# Side-chain recognition between a minibinder and endoribonuclease YbeY

The target is endoribonuclease YbeY from Eubacteriales.

Target sequence: MRVEIDDTQSAVPVDGHVISAVRMAAEKTVDVTGFGFDVTVDVVLTDDAGIRALNREHRGRDEPTDVLSFPMLEYSRPLAPSYTEADSDGEGGLLLGSIAVSLERVGRQAGEYGHGFERELGFAVVHGMLHLLGYGHDTPDGEREMFGLQESVLGSMGLGRR

Starting binder sequence: MSKEERKKKRIKAALRKFLIEVGEPDVDVDNLTDEEKIKIKKLVEENIKKISVPIPLYNFLQNFKQ

This is the structural model for those sequences.
Amino acid sequence: MRVEIDDTQSAVPVDGHVISAVRMAAEKTVDVTGFGFDVTVDVVLTDDAGIRALNREHRGRDEPTDVLSFPMLEYSRPLAPSYTEADSDGEGGLLLGSIAVSLERVGRQAGEYGHGFERELGFAVVHGMLHLLGYGHDTPDGEREMFGLQESVLGSMGLGRR
Amino acid sequence: MSKEERKKKRIKAALRKFLIEVGEPDVDVDNLTDEEKIKIKKLVEENIKKISVPIPLYNFLQNFKQ
């Protein structure tokens, strides 16, 4: 698996701990779900202004959020992609798509919820990854499944709830 | 292959997929004309809310009129 991280913001300092948390959250999501393909994902680290612009341009919502997902794959059900050679990453895997994360919003949410920054960051990245893997929360059952998977992945990282 | 070259390759793969979805499968993304660049940017703006356009591709397309 390849996690390509692009830091486009300066609101929150990005060190090796931040990079490692993002990479691990993405990798553990693939491992915990048992997704059967090698993959590449792009993760863009942005601020509230940057993610608000993406939300407006791609979704028509002029408001900030903590995470947005831009999938390349279509799914008949979660983890069951429909793909062609056009979805190849050129390295024997599939292009999952991209995630945008506002580090500014993650930092605020961590403070509000009383969580460490790494846990809140991990939660946002795992959430974005599950969307790239075909999960949604349009139904109560889907929402419960995603939440359970998010907590399972965070637990595997040592970032679970106490 | 460098990190930048791998990123450019991923951007072109995403662009090929987008062009297939909007009915332009024959556009050669390695040899885009100025006319094709204008057309692609317009097609993206028209379809971005219903066809997923990954962030690296979107950012790449913002540079077409330089």
């Amino acid at each position: 698996m390849r996690v390509e991280i692009d830091d486009t913001q300066s609101a929150v300092p990005v060190d090796g701990h931040v990079i490692s948390a993002v990479r691990m959250a993405a990798e553990k999501t693939v491992d915990v779900t048992g997704f059967g393909f090698d993959v590449t994902v792009d993760v863009v680290l942005t601020d509230d202004a940057g993610i608000r612009a993406l939300n407006r341009e791609h979704r028509g919502r002029d408001e900030p959020t903590d995470v947005l997902s831009f999938p390349m794959l279509e799914y008949s059900r979660p983890l069951a992609p429909s793909y062609t050679e056009a979805d190849s990453d050129g390295e024997g895997g599939l292009l999952l798509g991209s995630i945008a994360v506002s580090l500014e919003r993650v930092g605020r949410q961590a403070g509000e919820y009383g969580h460490g920054f790494e846990r809140e960051l991990g939660f946002a990245v795992v959430h974005g990854m599950l969307h790239l893997l075909g999960y949604g929360h349009d139904t109560p059952d889907g929402e419960r499944e995603m939440f359970g998977l998010q907590e399972s992945v965070l637990g595997s990282m040592g970032l679970g709830r106490r | 292959m460098s990190k930048e070259e791998r990123k450019k390759k991923r951007i072109k793969a995403a662009l090929r997929k987008f062009l297939i979805e909007v009915g332009e499968p024959d556009v050669d993304v390695d040899n885009l004309t100025d006319e094709e660049k204008i057309k692609i940017k317009k097609l993206v703006e028209e379809n971005i809310k219903k066809i997923s356009v990954p962030i690296p591709l979107y950012n790449f397309l913002q540079n077409f009129k330089q």

However plausible they seem, all the structures and binding effects described here are computed, not measured.

1. The first round changes the binder from E to K at position 21, in helix 1, and P to Y at position 56, in helix 3. Predicted binding is stronger, and this design becomes the parent. Where E21 places a negative charge beside the target's E74, K21 forms a salt bridge. Y56 rests against target D42, as the proline does. Turning repulsion into attraction is a likely explanation, though neither edit is tested alone.

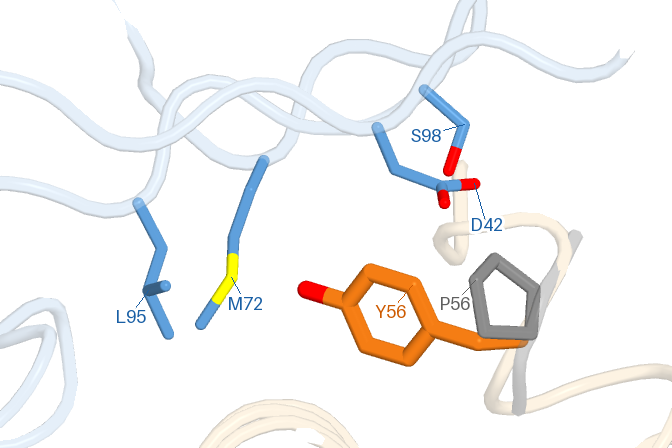
P to Y at position 56, with the old side chain gray, the new one orange and target D42, M72, L95 and S98 blue. In every panel, a dashed line is a polar contact in that particular model; a bond that most other predictions lack is treated as absent in the text.

2. V to S at loop position 53 and I to W at position 55, in helix 3, weaken predicted binding, so the parent stays. Unlike the marginally engaged valine, S53 hydrogen-bonds to the backbone of target F70. W55 keeps target V44 and S98 but loses isoleucine's contacts with F70 and A100 and its backbone hydrogen bond to S98. The indole may be too bulky for this largely nonpolar patch.

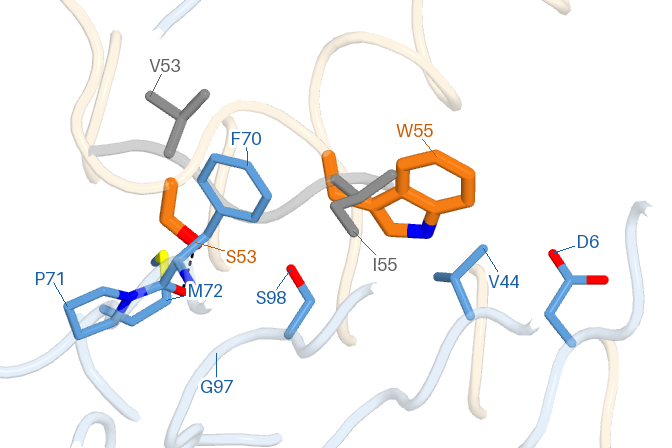
I to W at position 55 and V to S at position 53, with target V44, F70, M72 and S98.

3. With K to Y at position 9, in helix 1, predicted binding is stronger, and the edit is kept. The lysine has no lasting partner, whereas tyrosine lies against the target loop at D89 and G90. Binder M1 also gains contact with target E91. A flat ring plausibly suits the backbone left accessible around a glycine.

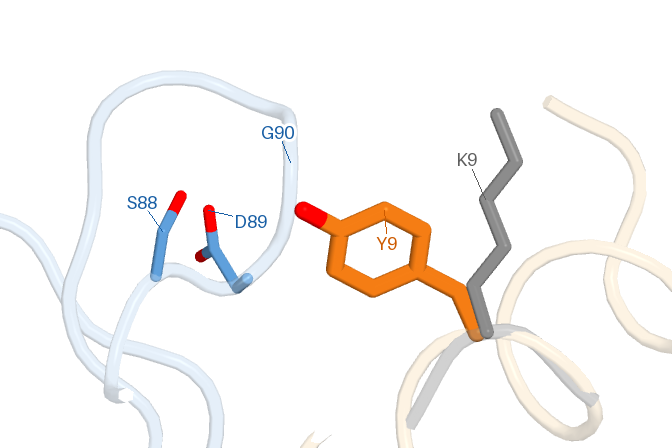
K to Y at position 9, beside target S88, D89 and G90.

4. Two helix 1 edits, R to F at position 6 and Y to R at position 9, leave predicted binding about the same and are not adopted. F6 trades a salt bridge with target E4 for packing against R2, T40 and D89. R9 still covers target D89 and G90 and adds a hydrogen bond to the D89 backbone. Gains and losses may cancel.

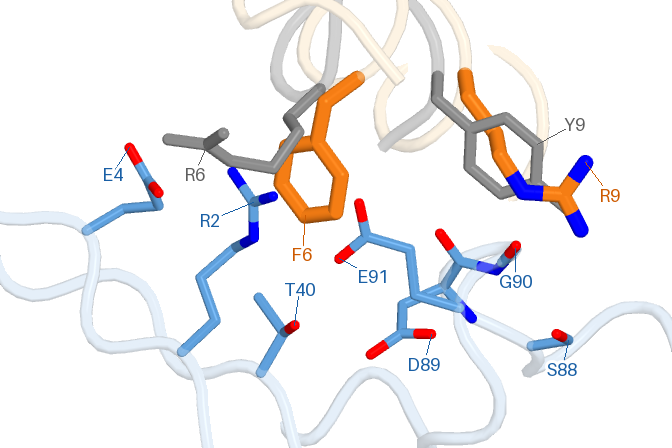
R to F at position 6 and Y to R at position 9, with target R2, E4, T40, D89 and G90.

5. A to V at position 13, in helix 1, and Y to F at position 58, in helix 3, give weaker predicted binding, and both are dropped. V13 settles against target L95, which alanine only grazes. F58 retains packing with target E57 and H58 but, lacking the hydroxyl, loses the hydrogen bond to E57. Either that loss or valine's poor helix propensity could be responsible.

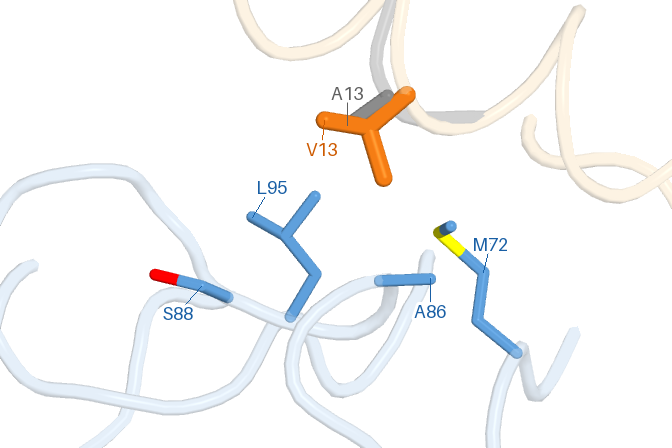
A to V at position 13, near target M72, A86, S88 and L95.

6. This round pairs M to Y at position 1, the amino terminus, with I to K at position 48, in helix 2. Predicted binding is weaker, and the parent stands. Y1 gives up methionine's contact with target E91, while K48 only skims target H58, against which isoleucine sits. Binder K49 also loses H58, so reduced packing at either site may contribute.

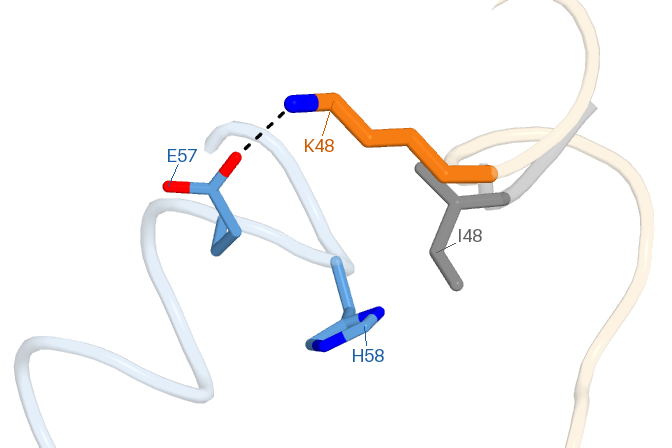
I to K at position 48, with target E57 and H58.

7. After A to I at position 13 and S to L at loop position 52, predicted binding is much weaker, and the pair is discarded. I13 gains packing with target L95. L52 meets target H58 but sacrifices serine's hydrogen bond to the backbone of target P71. Losing this polar anchor may be costly, as may placing a beta-branched residue in helix 1.

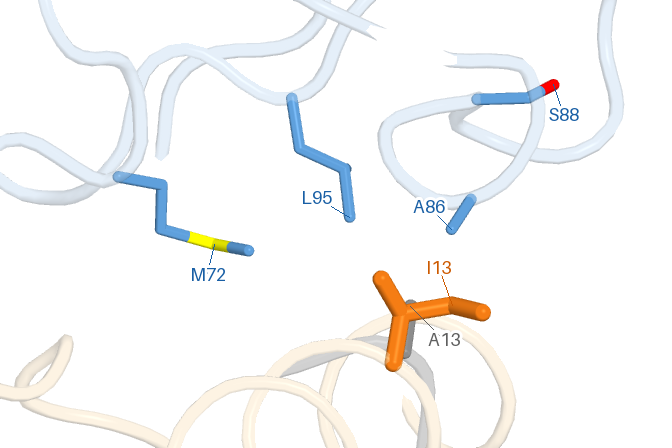
A to I at position 13, among target M72, A86, S88 and L95.

8. A to L at position 13 with I to V at position 55 makes little difference to predicted binding, and the parent is retained. L13 reaches target D89 and L95, although binder Y9 loses D89. V55 exchanges target A100 for L54 while preserving V44, F70 and the backbone hydrogen bond to S98. The patch appears to accept a smaller aliphatic residue.

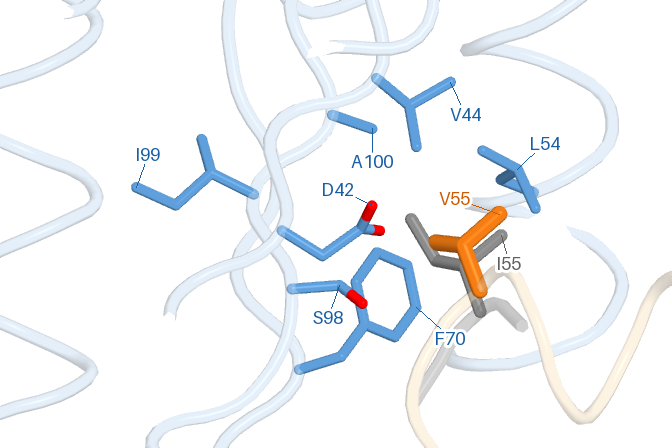
I to V at position 55, with target V44, L54, F70, S98 and A100.

9. The edits are Y to M at position 9 and K to N at position 49, in helix 2. Predicted binding weakens, so neither is kept. M9 touches target D89 but no longer G90, and the shorter N49 hardly reaches target H58, which lysine lies against. Both edits thin the interface, and their effects cannot be separated.

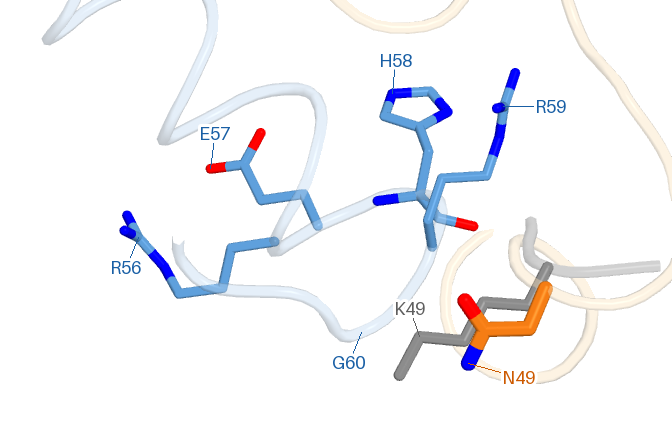
K to N at position 49, beside target E57, H58, R59 and G60.

10. K to M at position 7, in helix 1, and V to G at position 53 make predicted binding much weaker and are set aside. Neither position has more than a glancing contact before or after, so direct contacts explain little. Glycine may loosen the binder loop leading to I55. Elsewhere, the losses include the salt bridge from binder R10 to target E4.

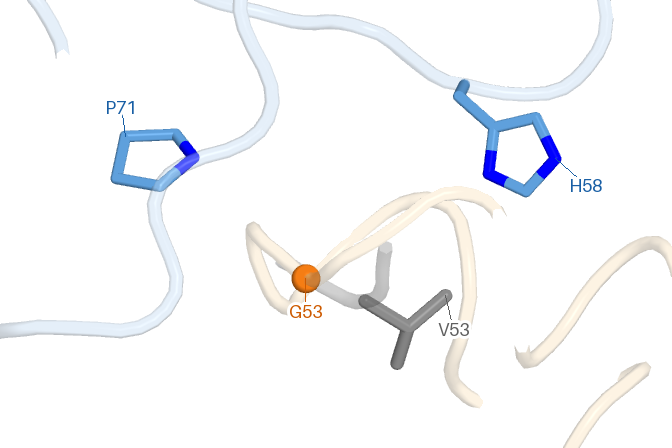
V to G at position 53, with target H58 and P71.

11. K to R at position 21 leaves predicted binding essentially unchanged, and the parent keeps its lysine. Both side chains form a salt bridge with target E74, suggesting that positive charge matters more here than the shape of the group carrying it.

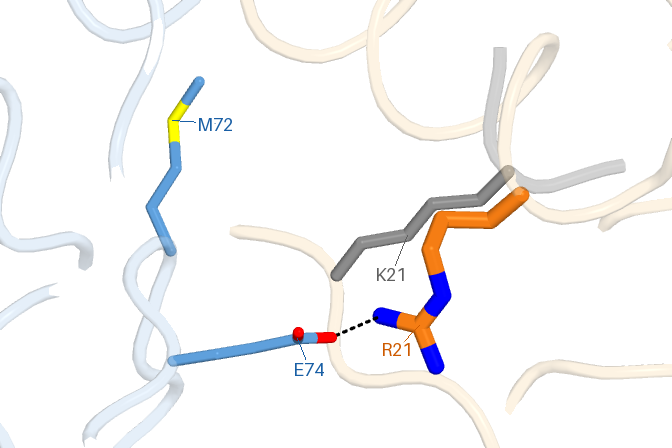
K to R at position 21, near target M72 and E74.

12. With Y to K at position 9 and K to I at position 39, in helix 2, predicted binding is weaker, and the parent stays. Position 39 makes no persistent target contact in either form. K9 loses the ring's packing against target D89 and G90, and binder M1 loses target E91. This reverses round 3, making position 9 the likelier cause.

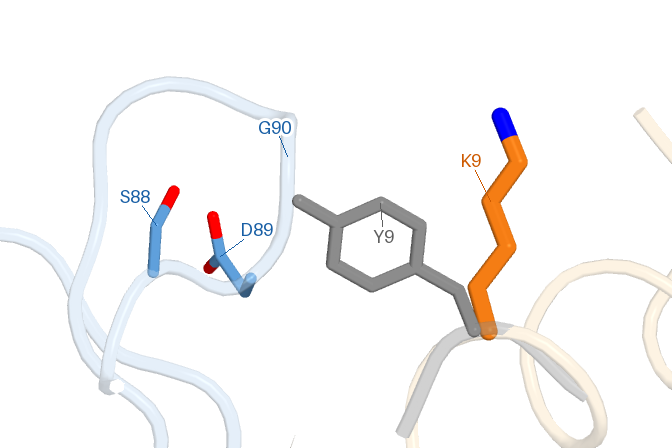
Y to K at position 9, with target S88, D89 and G90.

13. V to F at position 44 and K to R at position 49, both in helix 2, strengthen predicted binding and pass into the parent. R49 keeps lysine's contact with target H58 and adds hydrogen bonds to the backbone of target R56 and E57. Its guanidinium plausibly suits carbonyls exposed near the end of that helix. Binder position 44 has no stable target partner before or after, though an indirect contribution remains possible.

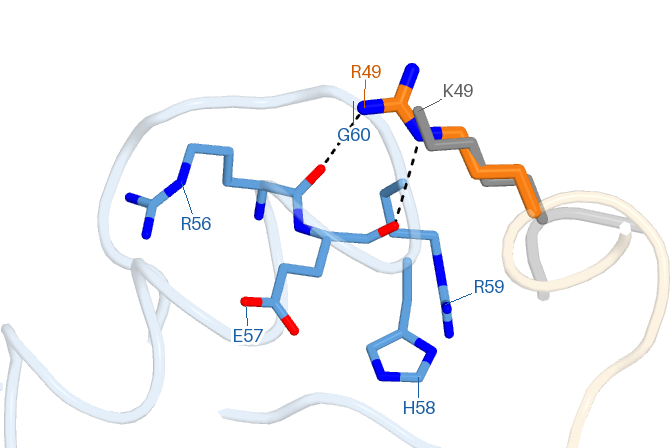
K to R at position 49, alongside target R56, E57 and H58.

14. Combining R to Y at position 49 with Y to A at position 58 yields similar predicted binding, and neither edit is carried forward. Y49 replaces arginine's hydrogen bonds with packing that extends from target H58 to R59 and G60. A58 surrenders tyrosine's hold on target L54, E57 and H58. The new ring may compensate for the one removed.

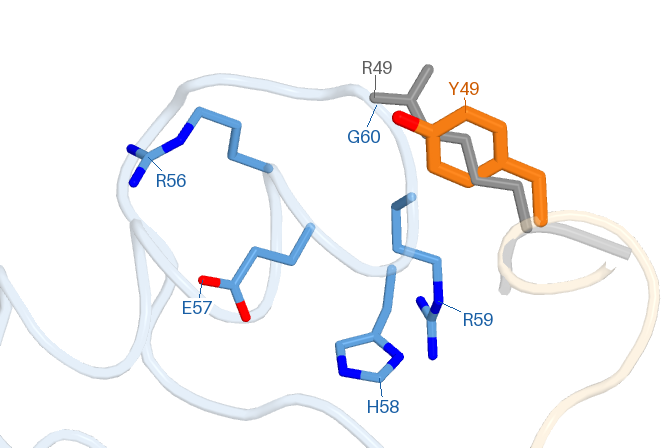
R to Y at position 49, with target H58, R59 and G60.

15. For R to H at position 10, in helix 1, predicted binding is about level with the parent, which keeps arginine. H10 loses the salt bridge to target E4 but retains L95, meets T40 and hydrogen-bonds to the D89 backbone. That salt bridge therefore seems replaceable.

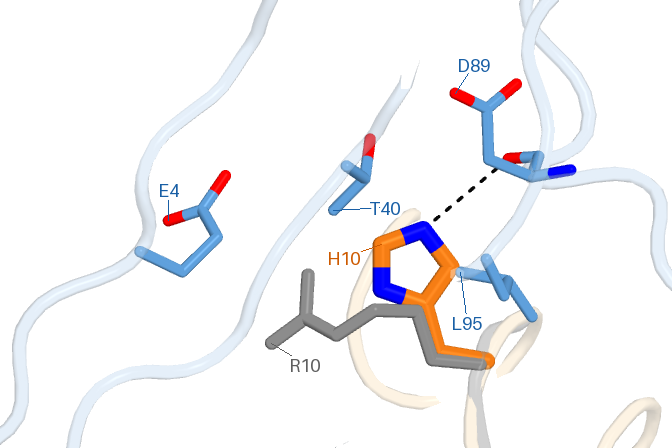
R to H at position 10, among target E4, T40, D89 and L95.

16. M to K at position 1 and V to M at position 53 produce no clear change in predicted binding, so the parent stands. K1 loses methionine's packing with target G90 and E91 and the backbone hydrogen bond to E91. M53, like valine, only brushes the target. The terminal contacts may be dispensable, or offset by a new salt bridge from binder K7 to target D6.

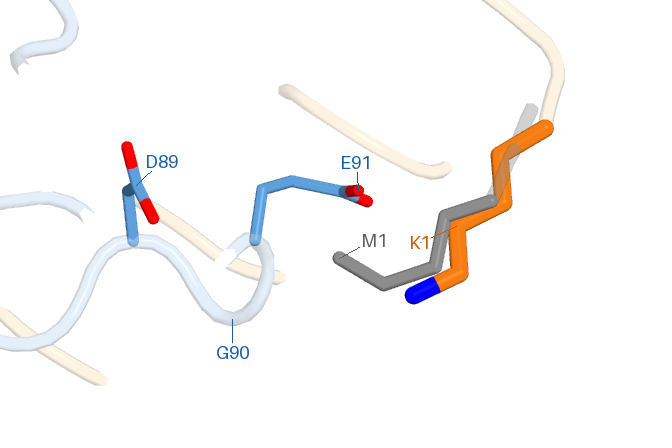
M to K at position 1, near target D89, G90 and E91.

17. M to L at position 1 and I to R at position 55 result in weaker predicted binding and are not retained. L1 largely lets go of the target loop. R55 preserves much of isoleucine's packing and hydrogen-bonds to target H58, but loses target A100. The cost of placing a charge against target V44 and F70 may outweigh the new bond.

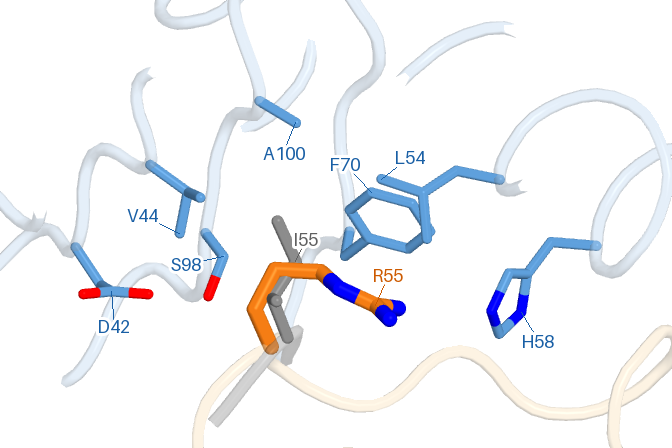
I to R at position 55, with target V44, H58, F70, S98 and A100.

18. With A to E at position 13 and K to D at position 17, both in helix 1, predicted binding is much weaker, and the parent is kept. The variant cannot be placed reliably on the target, so its contacts are unknown. In the parent, A13 lies near target L95, while K17 forms a salt bridge with target D87 and a hydrogen bond to the M72 backbone. The new carboxylates probably forfeit the lysine's interactions and repel the acidic loop.

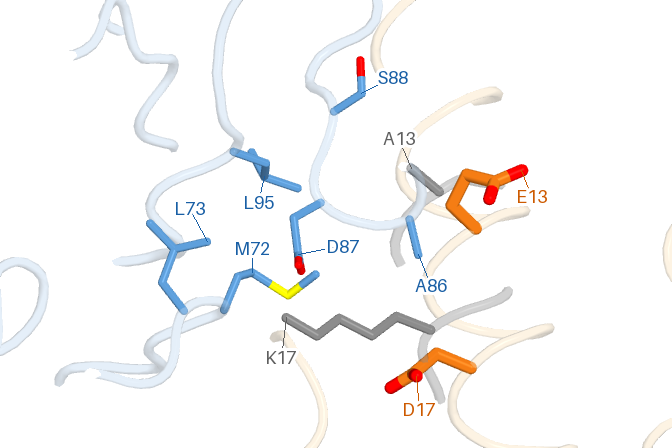
K to D at position 17 and A to E at position 13, with target M72, D87 and L95.

The best design overall is the parent from round 13. It carries K to Y at position 9, E to K at position 21, V to F at position 44, K to R at position 49 and P to Y at position 56. Its predicted binding is much stronger than that of the starting design, and its interface is modelled with confidence.

Final binder sequence: MSKEERKKYRIKAALRKFLIKVGEPDVDVDNLTDEEKIKIKKLFEENIRKISVPIYLYNFLQNFKQ

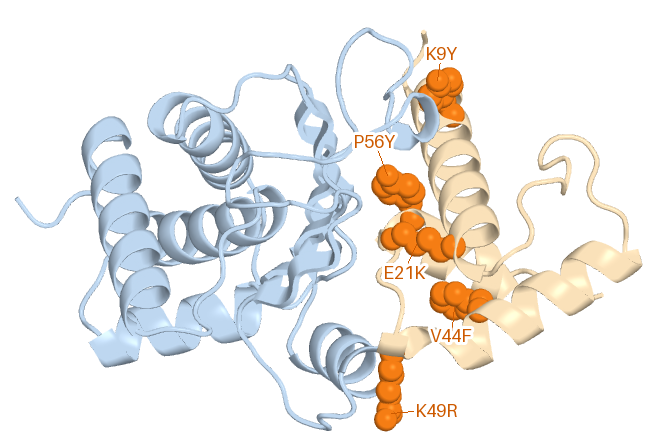
The final complex, with the target pale blue, the binder pale orange and side chains that differ from the start as orange spheres.

Along binder helix 1, the predictions favor positive charge facing the target's acidic loops: lysine at position 17 for D87, and lysine or arginine at position 21 for E74. They also favor a side chain at position 9 that covers both target D89 and G90. Tyrosine there is the only gain traced to a single edit, although arginine is tolerated in a paired one. Position 10 accepts arginine or histidine.

Further along the binder, the favored arrangement has isoleucine or valine at position 55 against target V44 and F70, and serine at position 52 bonding to the backbone of target P71. Binder I48, R49 and Y58 gather around target E57 and H58, with tyrosine at 49 plus alanine at 58 a comparable alternative.

The predictions disfavor acidic residues at binder positions 13 and 17, beta-branched residues at 13, glycine or serine at 53, and tryptophan or arginine at 55. Each of these cautions comes from paired edits, so the share belonging to any one residue remains an inference.